Nanobody substitutions against a HigA2-like helix-turn-helix protein

The target was a HigA2-like helix-turn-helix domain-containing protein from a Thiotrichaceae bacterium.

Target sequence: MTTHQTKSSGNVFADLGIEDSANFKIRAELMMAIDQWVHSSRLKQKDAAEILGIKQSRVSDLVNGKIDKFTVDFLINLLALTEQKVELKIKAA

Starting nanobody, numbered sequentially along the chain: EVQLVESGGGLVQTGDSLRLSCAASGSTISGYQMAWFRQAPGKQRELVARVLSSGNTNYADFAKVRFTISRDTAKQTVYLQMSSLRPEDTAVYYCAVIGDEYFYWGQGTQVTVSS

Structure prediction before any mutation:
Amino acid sequence: MTTHQTKSSGNVFADLGIEDSANFKIRAELMMAIDQWVHSSRLKQKDAAEILGIKQSRVSDLVNGKIDKFTVDFLINLLALTEQKVELKIKAA
Amino acid sequence: EVQLVESGGGLVQTGDSLRLSCAASGSTISGYQMAWFRQAPGKQRELVARVLSSGNTNYADFAKVRFTISRDTAKQTVYLQMSSLRPEDTAVYYCAVIGDEYFYWGQGTQVTVSS
Repeated sequence: MTTHQTKSSGNVFADLGIEDSANFKIRAELMMAIDQWVHSSRLKQKDAAEILGIKQSRVSDLVNGKIDKFTVDFLINLLALTEQKVELKIKAA
Repeated sequence: EVQLVESGGGLVQTGDSLRLSCAASGSTISGYQMAWFRQAPGKQRELVARVLSSGNTNYADFAKVRFTISRDTAKQTVYLQMSSLRPEDTAVYYCAVIGDEYFYWGQGTQVTVSS
């Protein structure tokens, strides 16, 4: 594991909570749902791009798991175009 | 950049028709997918109809027969013609432009259908 010693005080936990745990995992799950929709619909990336209203390169980023290029808000909105709904389950720690 | 303003909502009776308008300003909407969504109280926002960048249209099942989406690019406006309205169509209707990184939303227009 390569580490760069970053001195990001209190913000490290906020960033970790958003990017490395819940936020990151939520984005991954939303992206997998859209990817599964592309696969199950037997769509080429060009066709998926037309249906989603985004560039084909963005569809490629999505199916290749480029999580850092997407936000939760954008992904939830894209799911609505695939006729899917998001259900949230929150567990006590 | 793009700002969207919906209009045309109101209180109507079952069986009535309404035409919603969505005026865009700040940037051209030519070449972008545009859509109408609606949100009824206590429900998630749902797609109603969309016009793709190709000009092709697509509708949710509940809207296929009764609603028509159209675009006037010269006026930078998207319309939703709603016919045979039912109480179940009561919702806030939102216009959206689908960008590569963001959806751009209007503030919504209320449609209320009384029985």

All structures and binding effects described here were computed, and none was measured.

1. The first mutant of the binder was Q33L+I98V+F103V. In CDR1, Q33 had hydrogen-bonded to the backbone of target I51 and rested against target G53. In CDR3, I98 had also met G53, while F103 had lain against target F74, N77, L78 and L81. With these substitutions, the predicted verdict for binding was impairment. The mutant could not be placed on the target with confidence, so its contacts were unknown. Losing a polar group and shrinking two hydrophobic side chains could each have contributed. The starting design remained the running best.

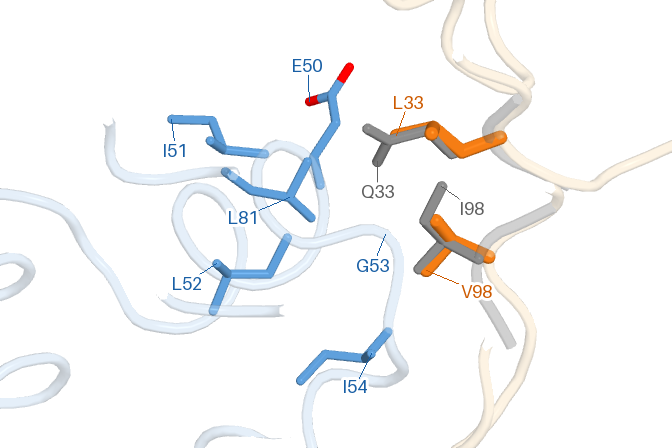
Q33L and I98V laid onto the earlier design's pose near target I51, G53 and L81, with old side chains in gray, new ones in orange and target residues in blue. These views use one predicted model apiece and draw its polar contacts as dashes; the text goes by what most predictions agree on, which may be fewer bonds.

2. S54N changed a CDR2 serine that had hydrogen-bonded to E50, on a target helix. The complex was predicted to form far less readily, and no reliable binding geometry emerged. Asparagine can also donate hydrogen bonds, but its amide may have been poorly placed to reach the glutamate.

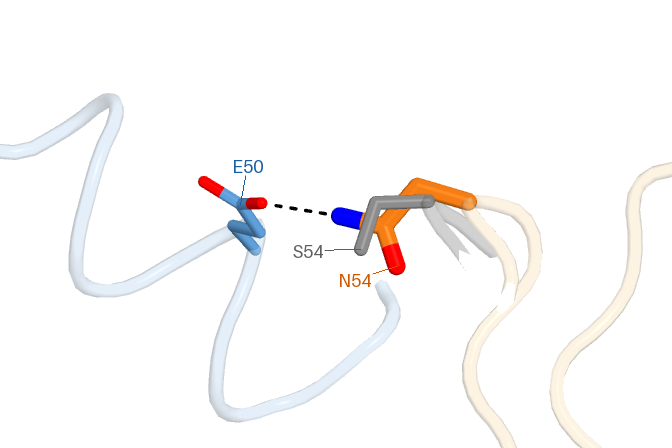
S54N on the binder beside target E50.

3. D100T replaced a CDR3 aspartate that had engaged K55, in a target loop, through a salt bridge, close packing and a hydrogen bond to the lysine's backbone. The aspartate's own backbone had bonded to target R58. Predicted binding went down, and the new contacts were uncertain. Threonine has no charge to pair with lysine, which probably accounted for some of the loss.

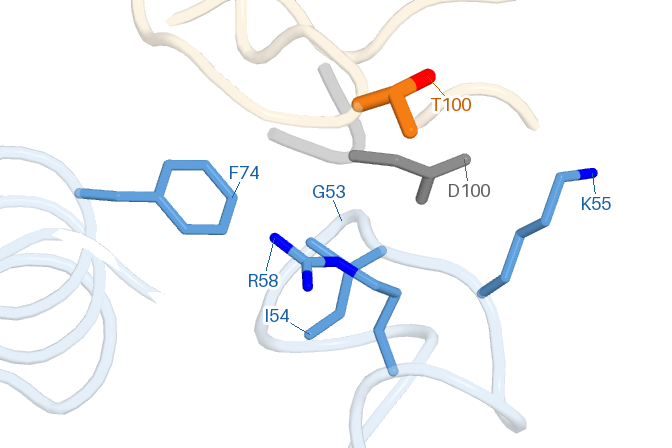
D100T with target G53, I54, K55, R58 and F74.

4. R50Y+G99R+D100S altered both CDR2 and CDR3. Binder R50 had hydrogen-bonded to the backbones of target I51 and L81 and leaned on L81. G99 had only grazed target G53, I54 and F74, while D100 had paired with target K55. Next to the running best, this mutant was predicted to bind far worse. It had no dependable placement on the target. Two sets of polar contacts were at stake, and the new arginine may have been repelled by target K55 and R58, but these effects could not be separated.

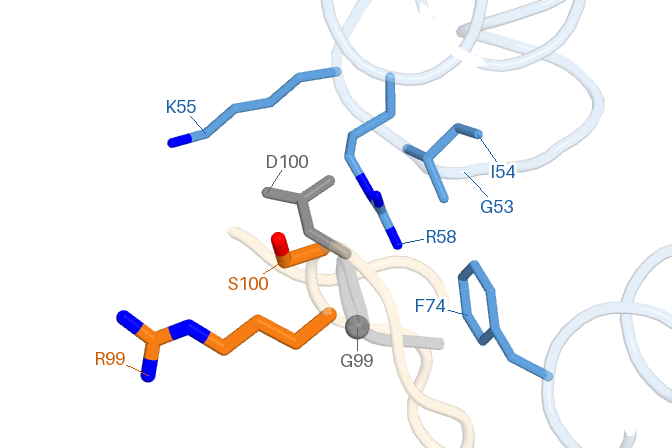
D100S and G99R superimposed on the earlier design's pose, near target G53, K55, R58 and F74.

5. G99A+D100E+F103T fell entirely within CDR3, where G99 had brushed the target, D100 had held target K55, and F103 had covered the largely hydrophobic patch around target F74 and L78. The computed verdict was severe impairment, with no trustworthy structure to inspect. Keeping a negative charge at position 100 was not enough in this combination. The longer acid, the added methyl at 99 or the loss of the aromatic ring could each have been responsible.

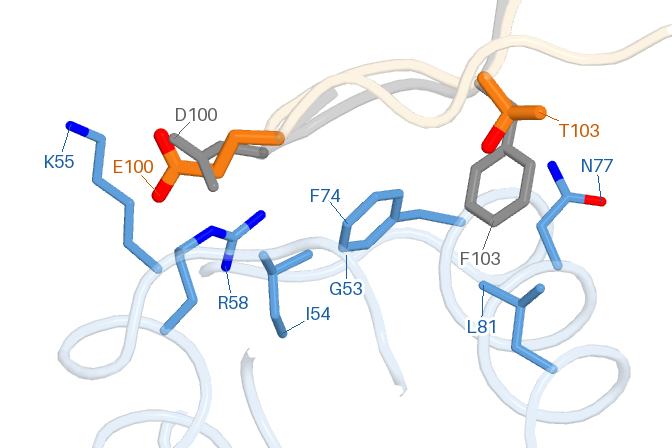
D100E and F103T among target K55, R58, F74, N77 and L81.

6. F103V alone replaced the binder ring that had rested on the helical target residues F74, N77, L78 and L81. The complex was expected to form far less readily, and its arrangement was unresolved. Valine is hydrophobic, but was probably too short to span this patch. The first mutant had included the same substitution and suffered less, a difference the contacts did not explain.

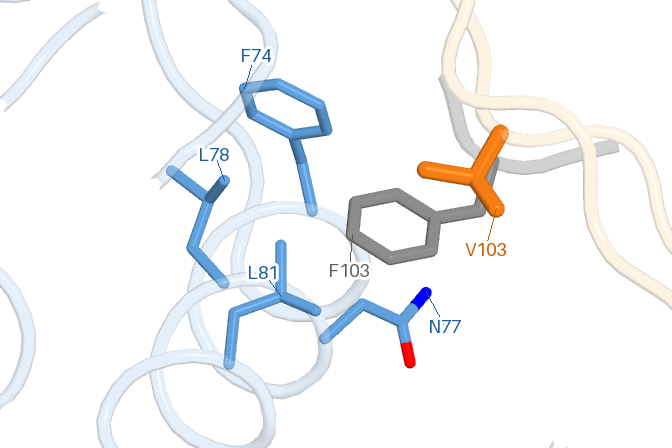
F103V overlaid on the earlier design's pose against target F74, N77, L78 and L81.

7. D100Y put an aromatic side chain in place of the binder aspartate that had contacted target K55 and R58. Modelled binding went down sharply, and the tyrosine's contacts could not be established. Like threonine, it removed the charge facing K55. Its bulk may have added a problem of fit, consistent with the larger loss.

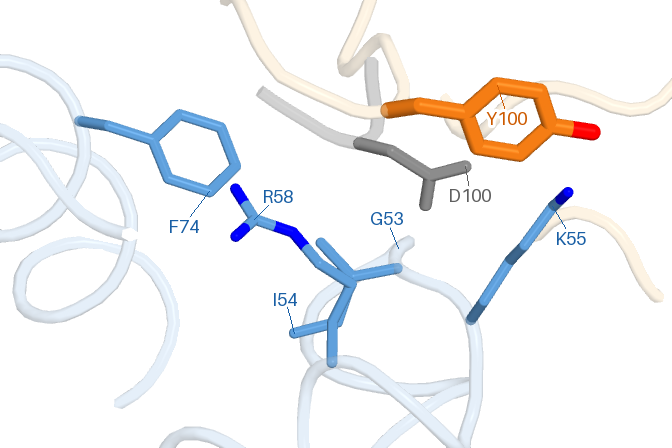
D100Y near target G53, I54, K55, R58 and F74.

8. R50G removed the CDR2 side chain that had bridged the backbones of target I51 and L81. Compared with the running best, the mutant bound far worse in the prediction, and no convincing complex was found. Arginine can donate hydrogen bonds to separate backbone carbonyls while its stem lies against a leucine. Glycine offers none of that, so it likely left two parts of the site unheld.

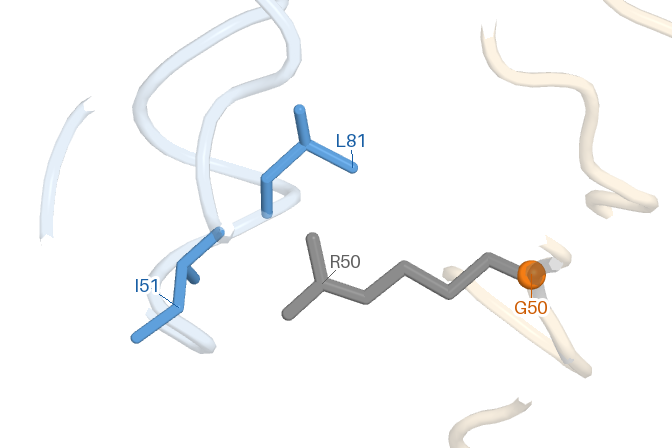
R50G mapped onto the earlier design's pose, with target I51 and L81.

9. F103Y added a hydroxyl to the CDR3 ring seated against target F74, N77, L78 and L81. The verdict for predicted binding was a large impairment, and the binder's position became uncertain. An aromatic ring was evidently not sufficient. The patch may have had neither room nor a hydrogen-bond partner for the hydroxyl.

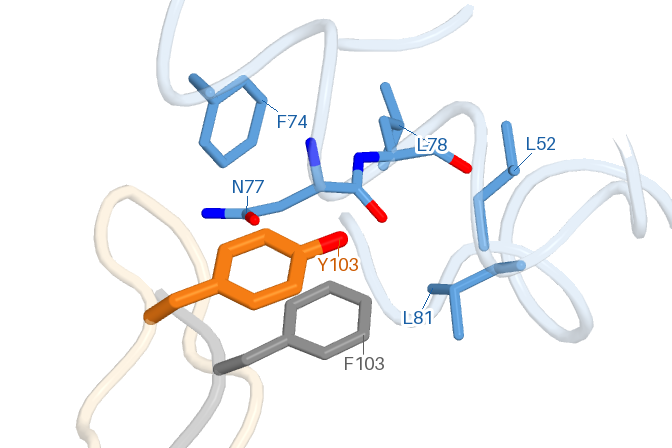
F103Y with the target's L52, F74, N77, L78 and L81.

10. I98M exchanged the branched CDR3 residue lying against G53, in a target loop, for a longer, unbranched one. In the calculation, the complex formed far less readily, and no contacts could be assigned with confidence. Glycine leaves the target's backbone exposed, and compact isoleucine may have fitted that surface better than flexible methionine.

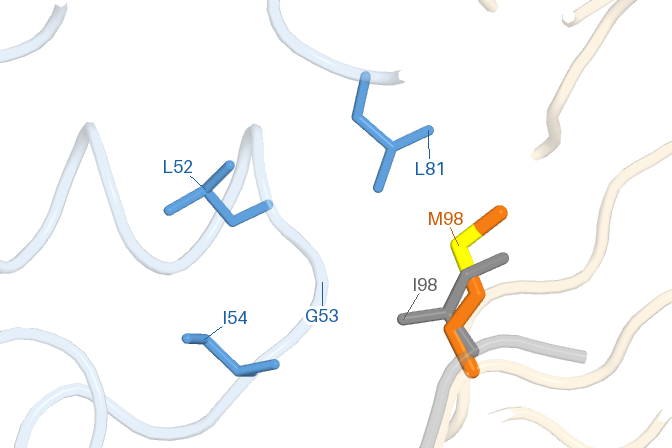
I98M beside the target's L52, G53, I54 and L81.

11. R50K substituted another positive residue for the binder arginine bonded to the backbones of target I51 and L81. Predicted binding fell steeply, leaving no credible docking arrangement. Together with R50G, this suggested that the position depended on more than charge. Lysine's single amino group probably could not reproduce the reach and spread of arginine's hydrogen-bond donors.

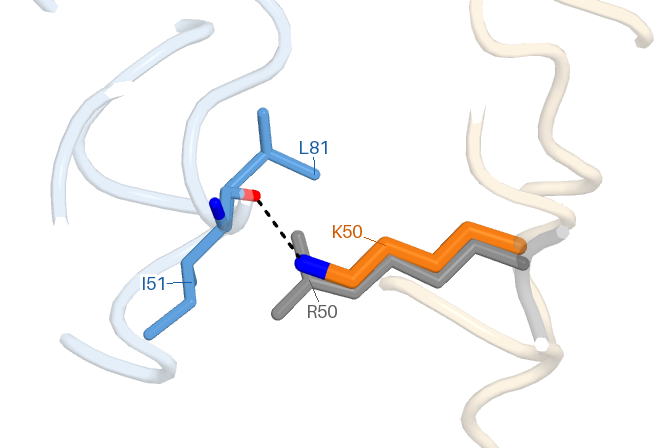
R50K facing target I51 and L81.

12. Q33L, now by itself, replaced the CDR1 glutamine that had bonded to the backbone of target I51 and touched target G53. Next to the running best, the mutant was expected to bind worse. L33 still sat against G53, but the hydrogen bond was gone. That loss was the likely cause, since leucine has no donor to offer the target's backbone.

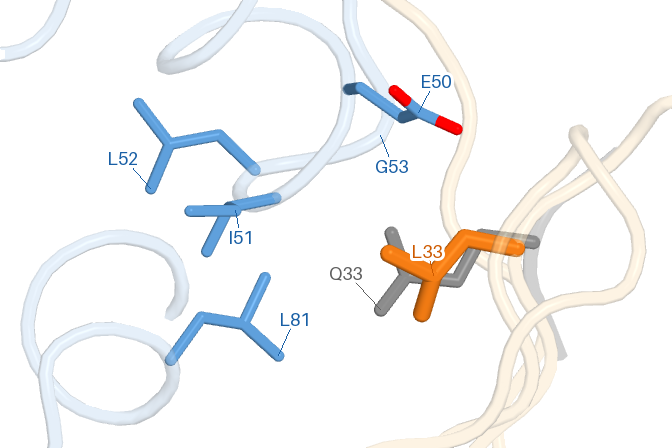
Q33L with the target's E50, I51, L52, G53 and L81.

13. L52Y changed a leucine in the binder's CDR2 that had made only glancing contact with target E50 and I51. The predicted verdict for binding was improvement. Y52 settled against I51, and binder Q33 gained a hydrogen bond to the backbone of E50. The broad ring probably reached a hydrophobic surface that leucine had left underused. This mutant became the running best, and L52Y was carried forward.

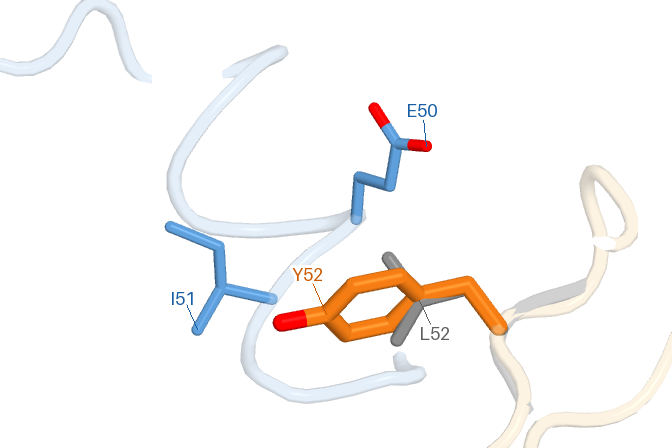
L52Y on the binder next to target E50 and I51.

14. F103M put a flexible hydrophobic chain where the binder's ring had met target F74, N77, L78 and L81. The complex was predicted to form much less readily than with the running best, and its geometry was left in doubt. Methionine approaches phenylalanine in size, so the result suggested that a flat, rigid shape mattered here.

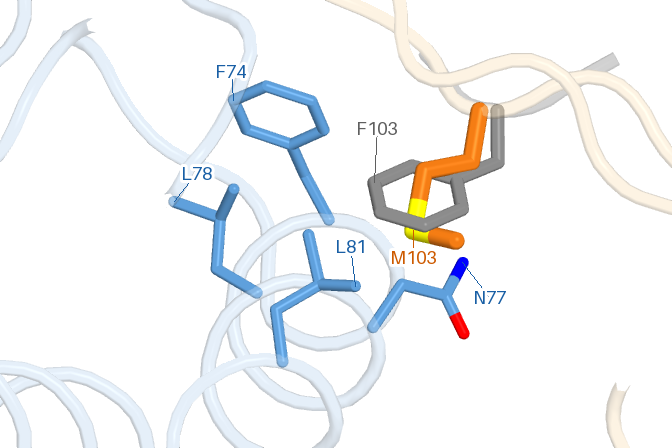
F103M against target F74, N77, L78 and L81.

15. G31S+Y32R+S54R changed two CDR1 residues that had made no consistent target contact, along with the CDR2 serine bonded to target E50. Computed binding went up. R54 lay along E50 and formed a salt bridge with it, R32 just brushed target G53, and S31 found no lasting partner. Binder Q33 lost its recently gained bond to the E50 backbone. The salt bridge, which neither serine nor asparagine could supply, was a plausible source of the gain, but S54R was never tested alone. All three substitutions joined the running best.

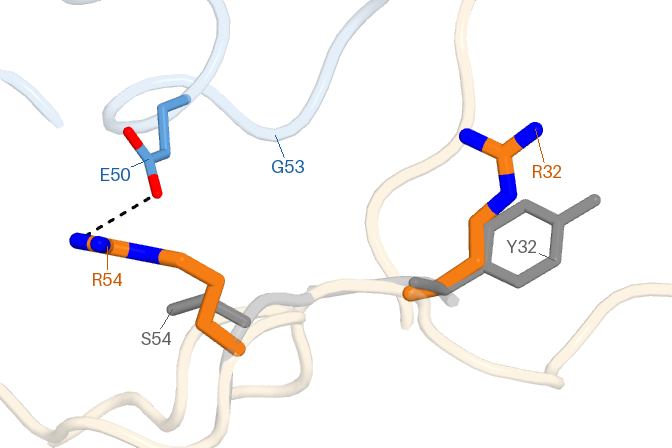
S54R and Y32R with target E50 and G53.

16. Y102Q replaced a CDR3 tyrosine that had only skimmed target F74. Next to the running best, the mutant was predicted to bind better. Q102 touched F74 just as lightly, so the contacts did not explain the gain. The substitution was kept in the running best.

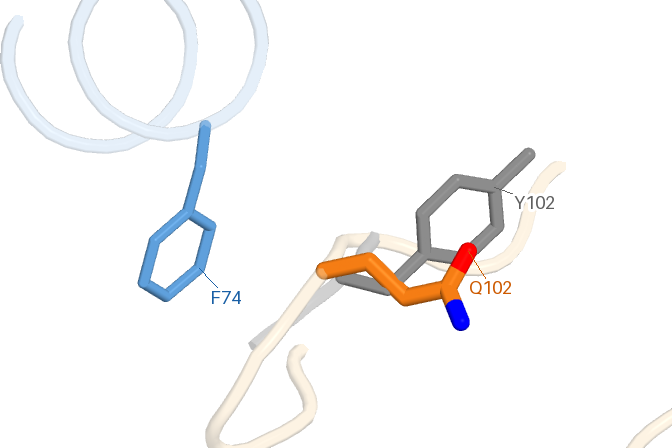
Y102Q beside target F74.

17. F103I placed a branched aliphatic side chain at the binder position that had spanned target F74, N77, L78 and L81. The modelled verdict was a heavy impairment. I103 still met F74 and N77 but no longer lay against L78 or L81, while binder I98 picked up contact with L81. Incomplete coverage of the helix was the likely cost, and the substitution was not kept.

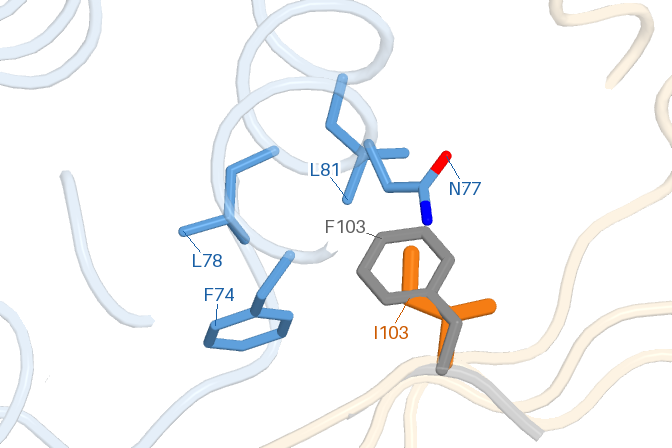
F103I with target F74, N77, L78 and L81.

The best design overall was mutant 16, which carried G31S+Y32R+L52Y+S54R+Y102Q. It was predicted to bind far better than the starting nanobody, and its interface was modelled with confidence.

Final sequence: EVQLVESGGGLVQTGDSLRLSCAASGSTISSRQMAWFRQAPGKQRELVARVYSRGNTNYADFAKVRFTISRDTAKQTVYLQMSSLRPEDTAVYYCAVIGDEQFYWGQGTQVTVSS

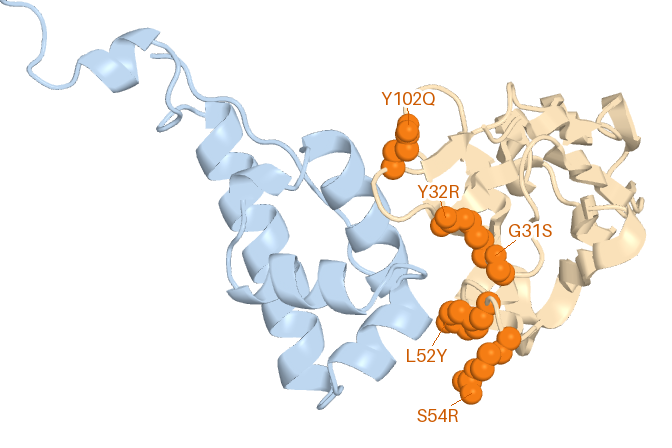
The whole final complex, with the target in pale blue, the binder in pale orange and the side chains that differ from the start as orange spheres.

The predictions favored a binder that kept its central contacts intact. Position 103 called for phenylalanine across target F74, N77, L78 and L81. Position 50 called for arginine to link the backbones of target I51 and L81, and position 100 for aspartate to pair with target K55 while its backbone bonded to target R58. Glutamine was preferred at 33, bonding to the backbone of target I51, and isoleucine at 98, against target G53. Two framework residues also took part in the final interface but were never varied: Q44 bonded to the backbone of target V86, and L47 rested on target L81.

The predicted gains came from around that core. They favored tyrosine at binder position 52 against target I51, glutamine at 102 for reasons that remained unclear, and arginine at 54 opposite target E50, although only tested alongside G31S+Y32R. The predictions argued against replacing D100 with neutral threonine or tyrosine, removing the hydrogen-bond donors at 33 or 50, and putting a nonaromatic side chain at 103. Even the seemingly conservative F103Y, R50K, I98M and S54N brought large predicted losses, which suggested that this target rewarded exact shape and hydrogen-bond geometry over broad chemical resemblance.